Mutating a nanobody against a RusA family nuclease

The starting design is a nanobody that lies along a helix of its target, a bacterial RusA family crossover junction endodeoxyribonuclease. All structures and outcomes here are computed, and no binding has been measured.

Target: MIEFTIPGEPTGKARPVVTKTGAFTPKKTVLYENLVKTVYSGEILDGFLEANIKAYYAIPKSKPKNKKELMKQGVIRPDKKPDCDNVAKIILDALNGIAYADDKQVVRLTVEKWYSDKPRVEVVLSSVLGRCVFNDH

Starting nanobody: QVQLQESGGGLVQAGGSLRLSCVASGRTSNLNFFVWFRQAPGKERKFVAAIFDDATYYAESVKGRFTISRDNAKNTVHLQMNSLKPEDTAVYYCHSIDSGTNEQYWGKGTQVTVSS

Backbone model:
Amino acid sequence: MIEFTIPGEPTGKARPVVTKTGAFTPKKTVLYENLVKTVYSGEILDGFLEANIKAYYAIPKSKPKNKKELMKQGVIRPDKKPDCDNVAKIILDALNGIAYADDKQVVRLTVEKWYSDKPRVEVVLSSVLGRCVFNDH
Amino acid sequence: QVQLQESGGGLVQAGGSLRLSCVASGRTSNLNFFVWFRQAPGKERKFVAAIFDDATYYAESVKGRFTISRDNAKNTVHLQMNSLKPEDTAVYYCHSIDSGTNEQYWGKGTQVTVSS
Repeated sequence: MIEFTIPGEPTGKARPVVTKTGAFTPKKTVLYENLVKTVYSGEILDGFLEANIKAYYAIPKSKPKNKKELMKQGVIRPDKKPDCDNVAKIILDALNGIAYADDKQVVRLTVEKWYSDKPRVEVVLSSVLGRCVFNDH
Repeated sequence: QVQLQESGGGLVQAGGSLRLSCVASGRTSNLNFFVWFRQAPGKERKFVAAIFDDATYYAESVKGRFTISRDNAKNTVHLQMNSLKPEDTAVYYCHSIDSGTNEQYWGKGTQVTVSS
């Protein structure tokens, strides 16, 4: 089990910008992907993996105090972008060659969106050990 | 092989300014991402600021006070630190990742001390 935290508000995988000279990934997406690589300090994991991602969005400053408190408590959840799938994609793509050889090794994925005073993304990677032994024939 | 060397640390009074530099040497052609981290005694290393090309990102605690930049030759990254507070006292580390190999490089750090 490896736990790590990516600082800052959740970022999602942007679609490449397609031009006549090619497709380009936006600079902010590349910046975030490299930040994910930097905060991961574990070994390369073999076999089947489970990933649990908790994305903590900034509480909007413009909201009434009672709504802000409900957001802190998890009663009001984020209904804004980036979406769960885009949050997962940028993180899992960034960890190719870092946490694992290929993100197809991730066989279970959970993504949750929360509000917090401390915007961040918390990630837990766990091995699914029994199934790896089964597949070594 | 890449080496990162920080400089520009020192002792400064609260409200003062310092400018840190990180010079990259060796095979630097694939170094387009740089990060400043800081570590206070007995604390974990904390993110300060990152730059990729001209895109920047800052920790909330330094936003509006610190500016990360990269020079025209792209071998030197700077951290302009204004309105310094005692809480900014730490060893500041430069970090980069080679985009081709994913190898990570750390500088040895430079001490910043902010007295009240």

Residues are numbered sequentially along each chain, not by an antibody convention. In the binder's CDR2, F52 rests on target K27, V30 and L31, D53 and D54 form salt bridges with K27, and Y57 covers target G8, L31 and L35. In CDR1, F33 touches target N34, while framework F47 meets target P7 and L35, and framework F37 meets target T38. In CDR3, H95, I97, N102 and Q104 gather around target K37 and T38.

1. Q: Is the D53->P variant predicted to improve binding? A: No, it is a large regression, with no reliable pose. Binder D53 lies against target K27 and pairs with its charge. Proline removes that pairing and restricts the backbone, which may distort CDR2.

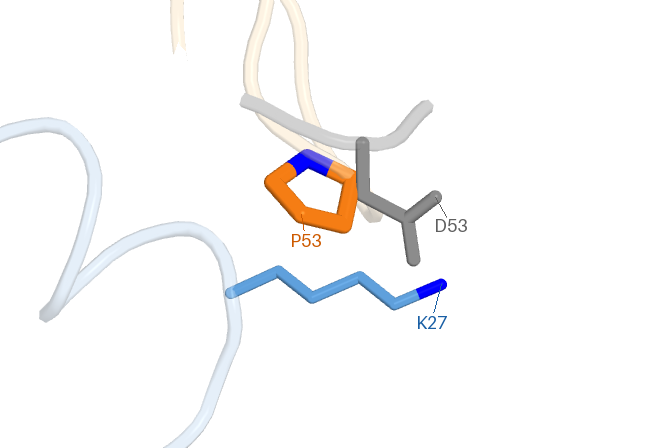
D53->P overlaid on the earlier pose near target K27, with the old side chain gray, the new one orange and target residues blue. Here and below, any dashes link polar atoms that lie close in one sampled model; the discussion ignores those that don't recur across predictions.

2. Q: Does N102->Y improve predicted binding, or is it a liability? A: It is a liability. Binder N102 hydrogen-bonds to target K37 and touches I98, whereas tyrosine only leans on K37. New CDR2 contacts with target K28, L31 and Y32 apparently fail to make up for the loss.

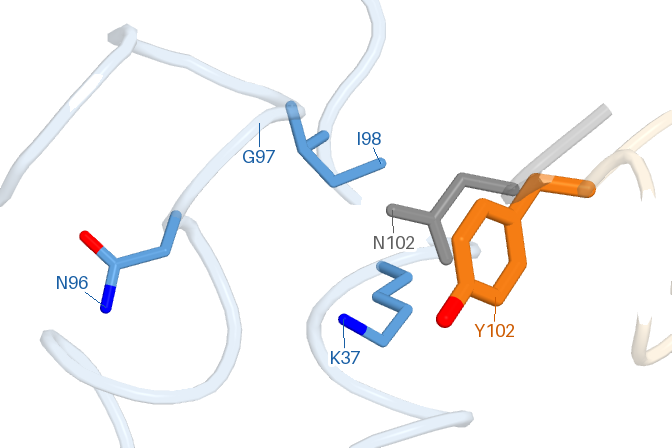
N102->Y beside target K37 and I98.

3. Q: What would you expect from F52->Y? A: Expect stronger binding, probably, and this becomes the best design so far. Tyrosine keeps the ring against target K27, V30 and L31. Its hydroxyl may suit the partly exposed surface near the lysine, but the unchanged contacts do not explain the gain.

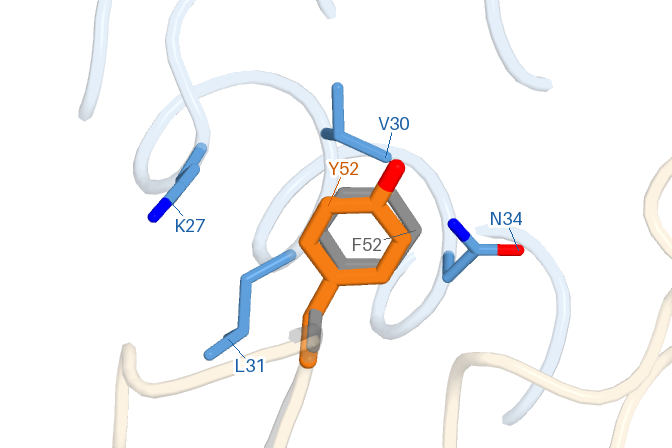
F52->Y beside target K27, V30 and L31.

4. Q: Does Y52->I + A55->P + I97->A + Q104->E clear the bar set by the best design so far? A: No, it is predicted to fall far short, and its placement is uncertain. The mutations alter binder Y52 and A55, both against target K27, along with I97 and Q104, both at target K37. With both ends of the interface changed, no single mutation can be blamed.

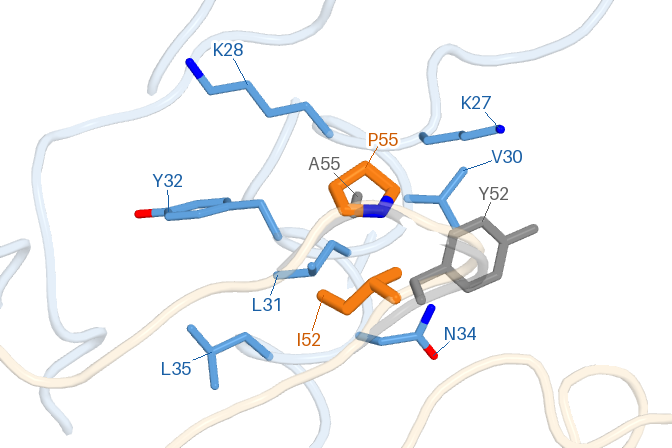
Y52->I and A55->P overlaid on the earlier pose near target K27, V30 and L31.

5. Q: Does N102->S represent an improvement in modelled binding? A: No, a large regression. Serine only grazes target K37, losing the hydrogen bond and the I98 contact, and binder I97 also loses touch with K37. Since tyrosine loses that bond too, asparagine's reach and amide group seem well matched to this spot.

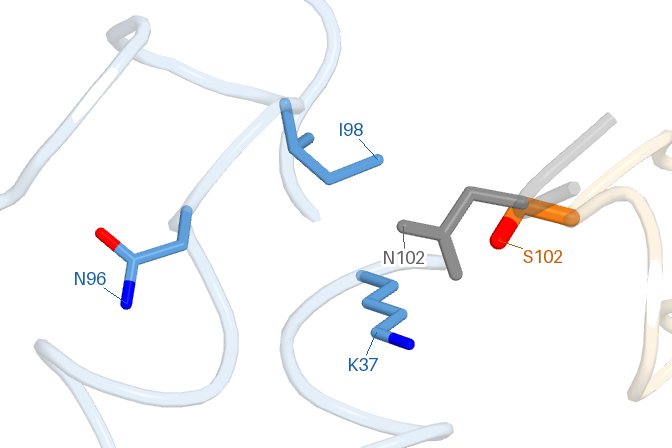
N102->S beside target K37 and I98.

6. Q: Is F33->N + T56->V + Y57->R + I97->V a predicted help or a liability? A: A severe liability, leaving no dependable pose. Binder F33 and Y57 both cover target L31 and L35, and Y57 also hydrogen-bonds to the backbone of target P7 and E9. Polar replacements plausibly suit those leucines poorly, though the valines may contribute.

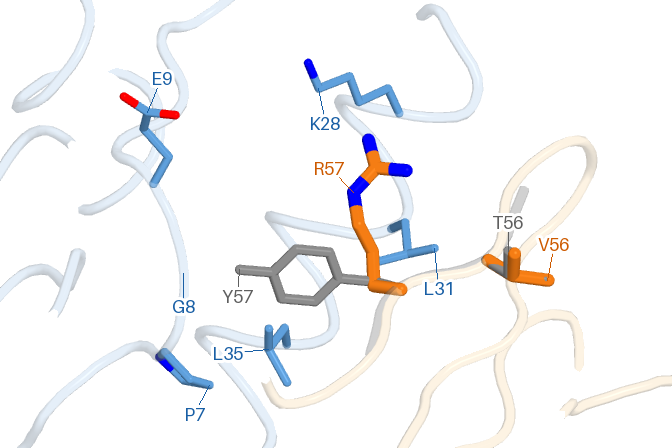
Y57->R and T56->V overlaid on the earlier pose near target P7, E9, L31 and L35.

7. Q: What should we expect if I97->L is applied? A: Probably stronger binding, and this is now the best design so far. Leucine stays against target K37 but leaves N34, while binder A50 gains contact with target L31. Moving the side chain's branch outward may let the binder settle better, though the contacts alone do not establish that.

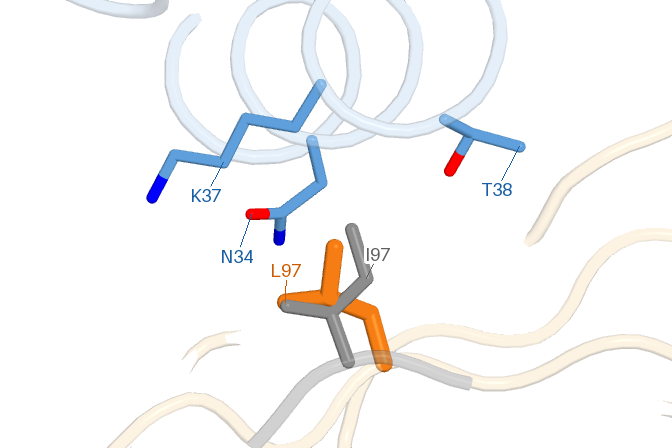
I97->L beside target N34, K37 and T38.

8. Q: Is Y52->I + T56->D + L97->N + Q104->T at least as good as the best design so far? A: No, it is predicted to be much worse and cannot be placed with confidence. The binder gives up its ring on target V30 and L31 and its leucine on K37. The mutations also alter T56, whose backbone hydrogen-bonds to target K28, and Q104. Their effects cannot be separated here.

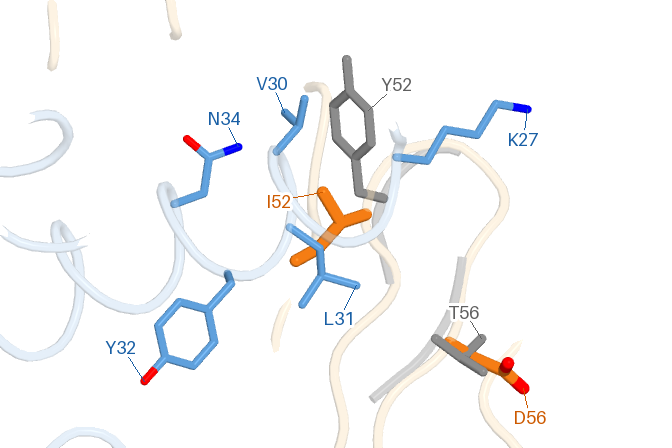
Y52->I and T56->D overlaid on the earlier pose near target K27, V30 and L31.

9. Q: Is Q104->T alone a predicted improvement? A: No, a large regression, again without a trustworthy pose. Binder Q104 hydrogen-bonds to the backbone of target K37, and the shorter, branched threonine probably cannot reach it. This mutation could be enough to account for design 8.

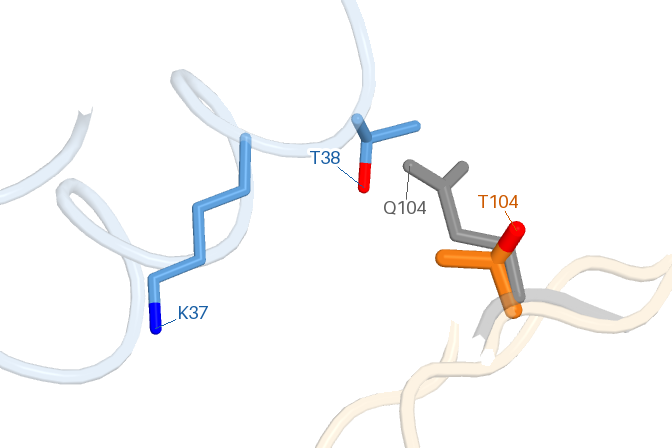
Q104->T overlaid on the earlier pose near target K37 and T38.

10. Q: Does Y52->W + D53->V + T56->S + N102->Y improve modelled binding, or is it a liability? A: It is a liability. Tryptophan still covers target K27, V30 and L31, but valine leaves K27 and serine loses the backbone bond to K28. Binder Y102 touches target K37 and I98 without a hydrogen bond, and Q104's bond disappears too. Binder A50 leaves target L31 as L97 gains N34. The lost polar contacts offer a likely explanation.

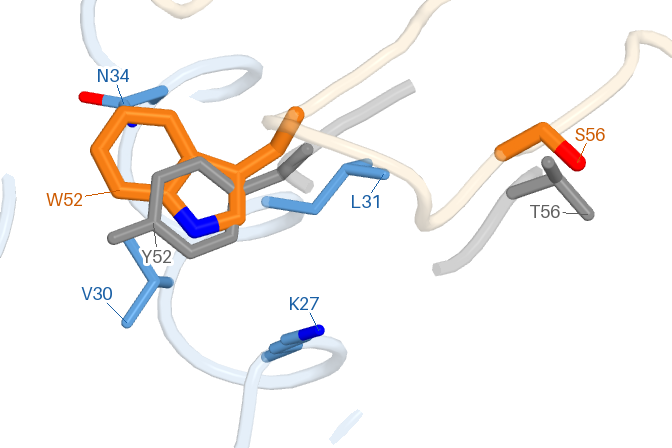
Y52->W and T56->S beside target K27, V30 and L31.

11. Q: What would you expect of Y52->R? A: Expect much weaker binding, with no convincing pose. Arginine replaces the binder's ring on target V30 and L31 and brings positive charge near K27. Poorer packing and repulsion are both plausible causes.

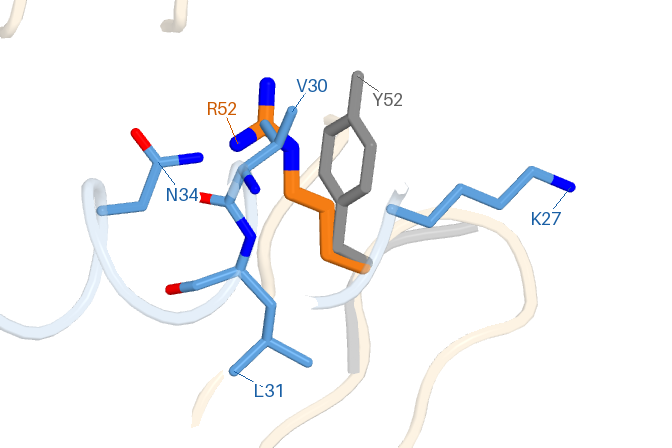
Y52->R overlaid on the earlier pose near target K27, V30 and L31.

12. Q: Does A50->M + Y52->H + N102->I + Q104->T match the best design so far? A: No, the prediction falls far short and settles on no clear pose. Methionine may crowd target L31, histidine offers it a smaller, more polar ring, and isoleucine cannot hydrogen-bond to target K37. Because Q104->T is so damaging alone, we learn little about the others.

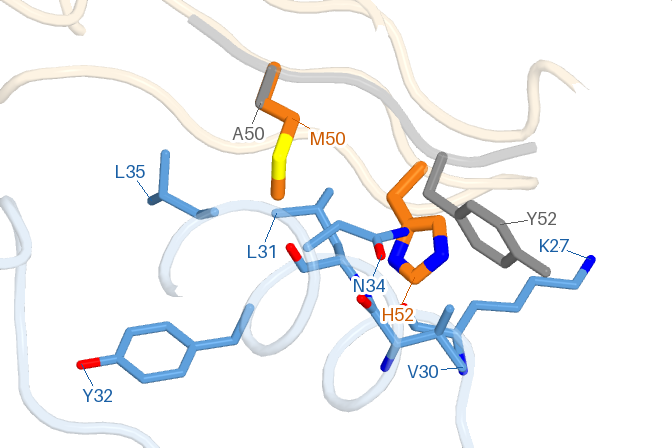
Y52->H and A50->M overlaid on the earlier pose near target K27, V30 and L31.

13. Q: Does I51->L + D53->S + D54->E + L97->I improve predicted binding? A: No, it is a large regression with an uncertain pose. Binder I51 only brushes target L31, and isoleucine at 97 is compatible with a pose in earlier designs. Suspicion therefore falls on altering both aspartates that pair with target K27, though neither mutation is isolated.

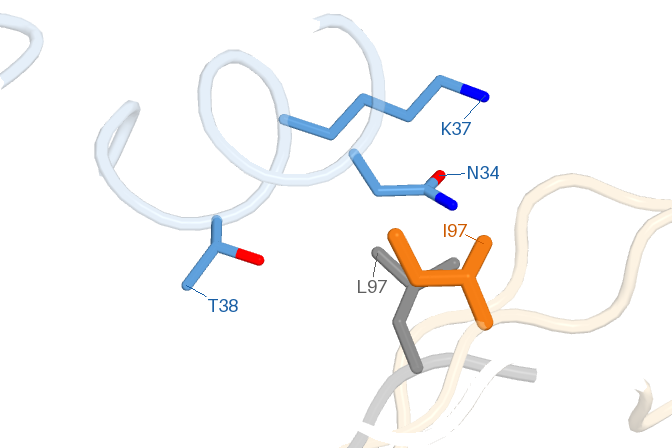
L97->I beside target N34, K37 and T38.

14. Q: Is F33->R a predicted gain or a liability? A: A major liability, with no reliable placement. Binder F33 lies across target L31, N34 and L35. Like asparagine in design 6, arginine probably makes a poor cover for those leucines.

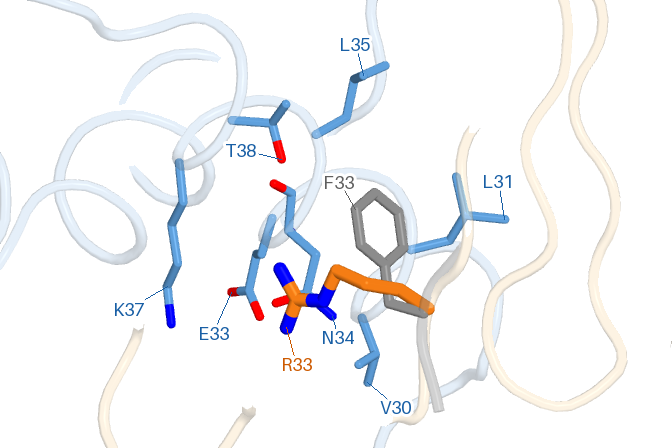
F33->R overlaid on the earlier pose near target L31, N34 and L35.

15. Q: What would you expect from D53->W + Y57->M + S99->K + G100->Y? A: Expect stronger binding, probably, making this the best design so far. Tryptophan gives up a salt bridge but still lies along target K27, which binder D54 continues to pair with. Methionine loses the backbone bonds to target P7 and E9 yet keeps contact with G8, L31, Y32 and L35. Binder L97 gains target N34, while positions 99 and 100 make no lasting contact before or after. Nonpolar packing may compensate for the lost bonds, but credit belongs to the whole set.

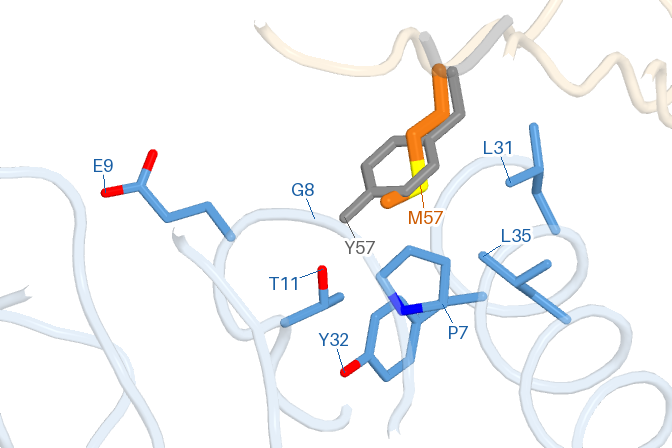
Y57->M beside target G8, L31, Y32 and L35.

Design 15 is the best overall, carrying F52->Y + D53->W + Y57->M + I97->L + S99->K + G100->Y. Its modelled interface is confident, and it is predicted to bind far better than the start.

Final nanobody: QVQLQESGGGLVQAGGSLRLSCVASGRTSNLNFFVWFRQAPGKERKFVAAIYWDATMYAESVKGRFTISRDNAKNTVHLQMNSLKPEDTAVYYCHSLDKYTNEQYWGKGTQVTVSS

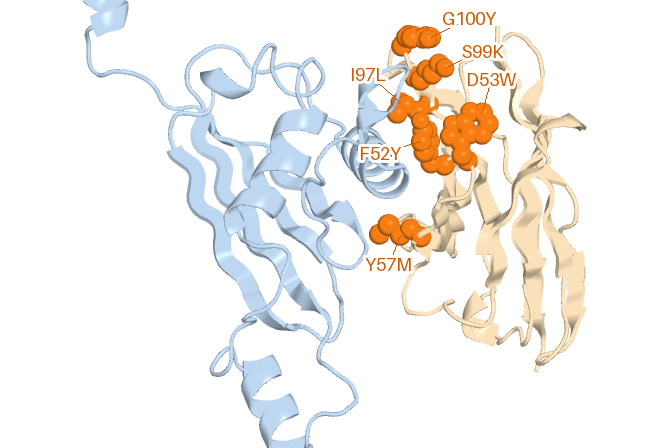
The final complex, with the target pale blue, the binder pale orange and side chains that differ from the start as orange spheres.

The predictions favor nonpolar cover for the target helix around V30, L31 and L35: phenylalanine at binder 33, tyrosine at 52 and, in the final combination, methionine at 57. Framework F37 and F47, never varied, extend that cover to target T38 and P7. At target K27, they favor keeping binder D54's salt bridge, with aspartate or tryptophan at 53.

Around target K37 and T38, they favor leucine at binder 97 and hydrogen bonds from N102 and the untested H95. Q104 is also worth keeping, although its bond is not among the final contacts. They disfavor arginine at binder 33 or 52, proline at 53, serine or tyrosine at 102, and threonine at 104.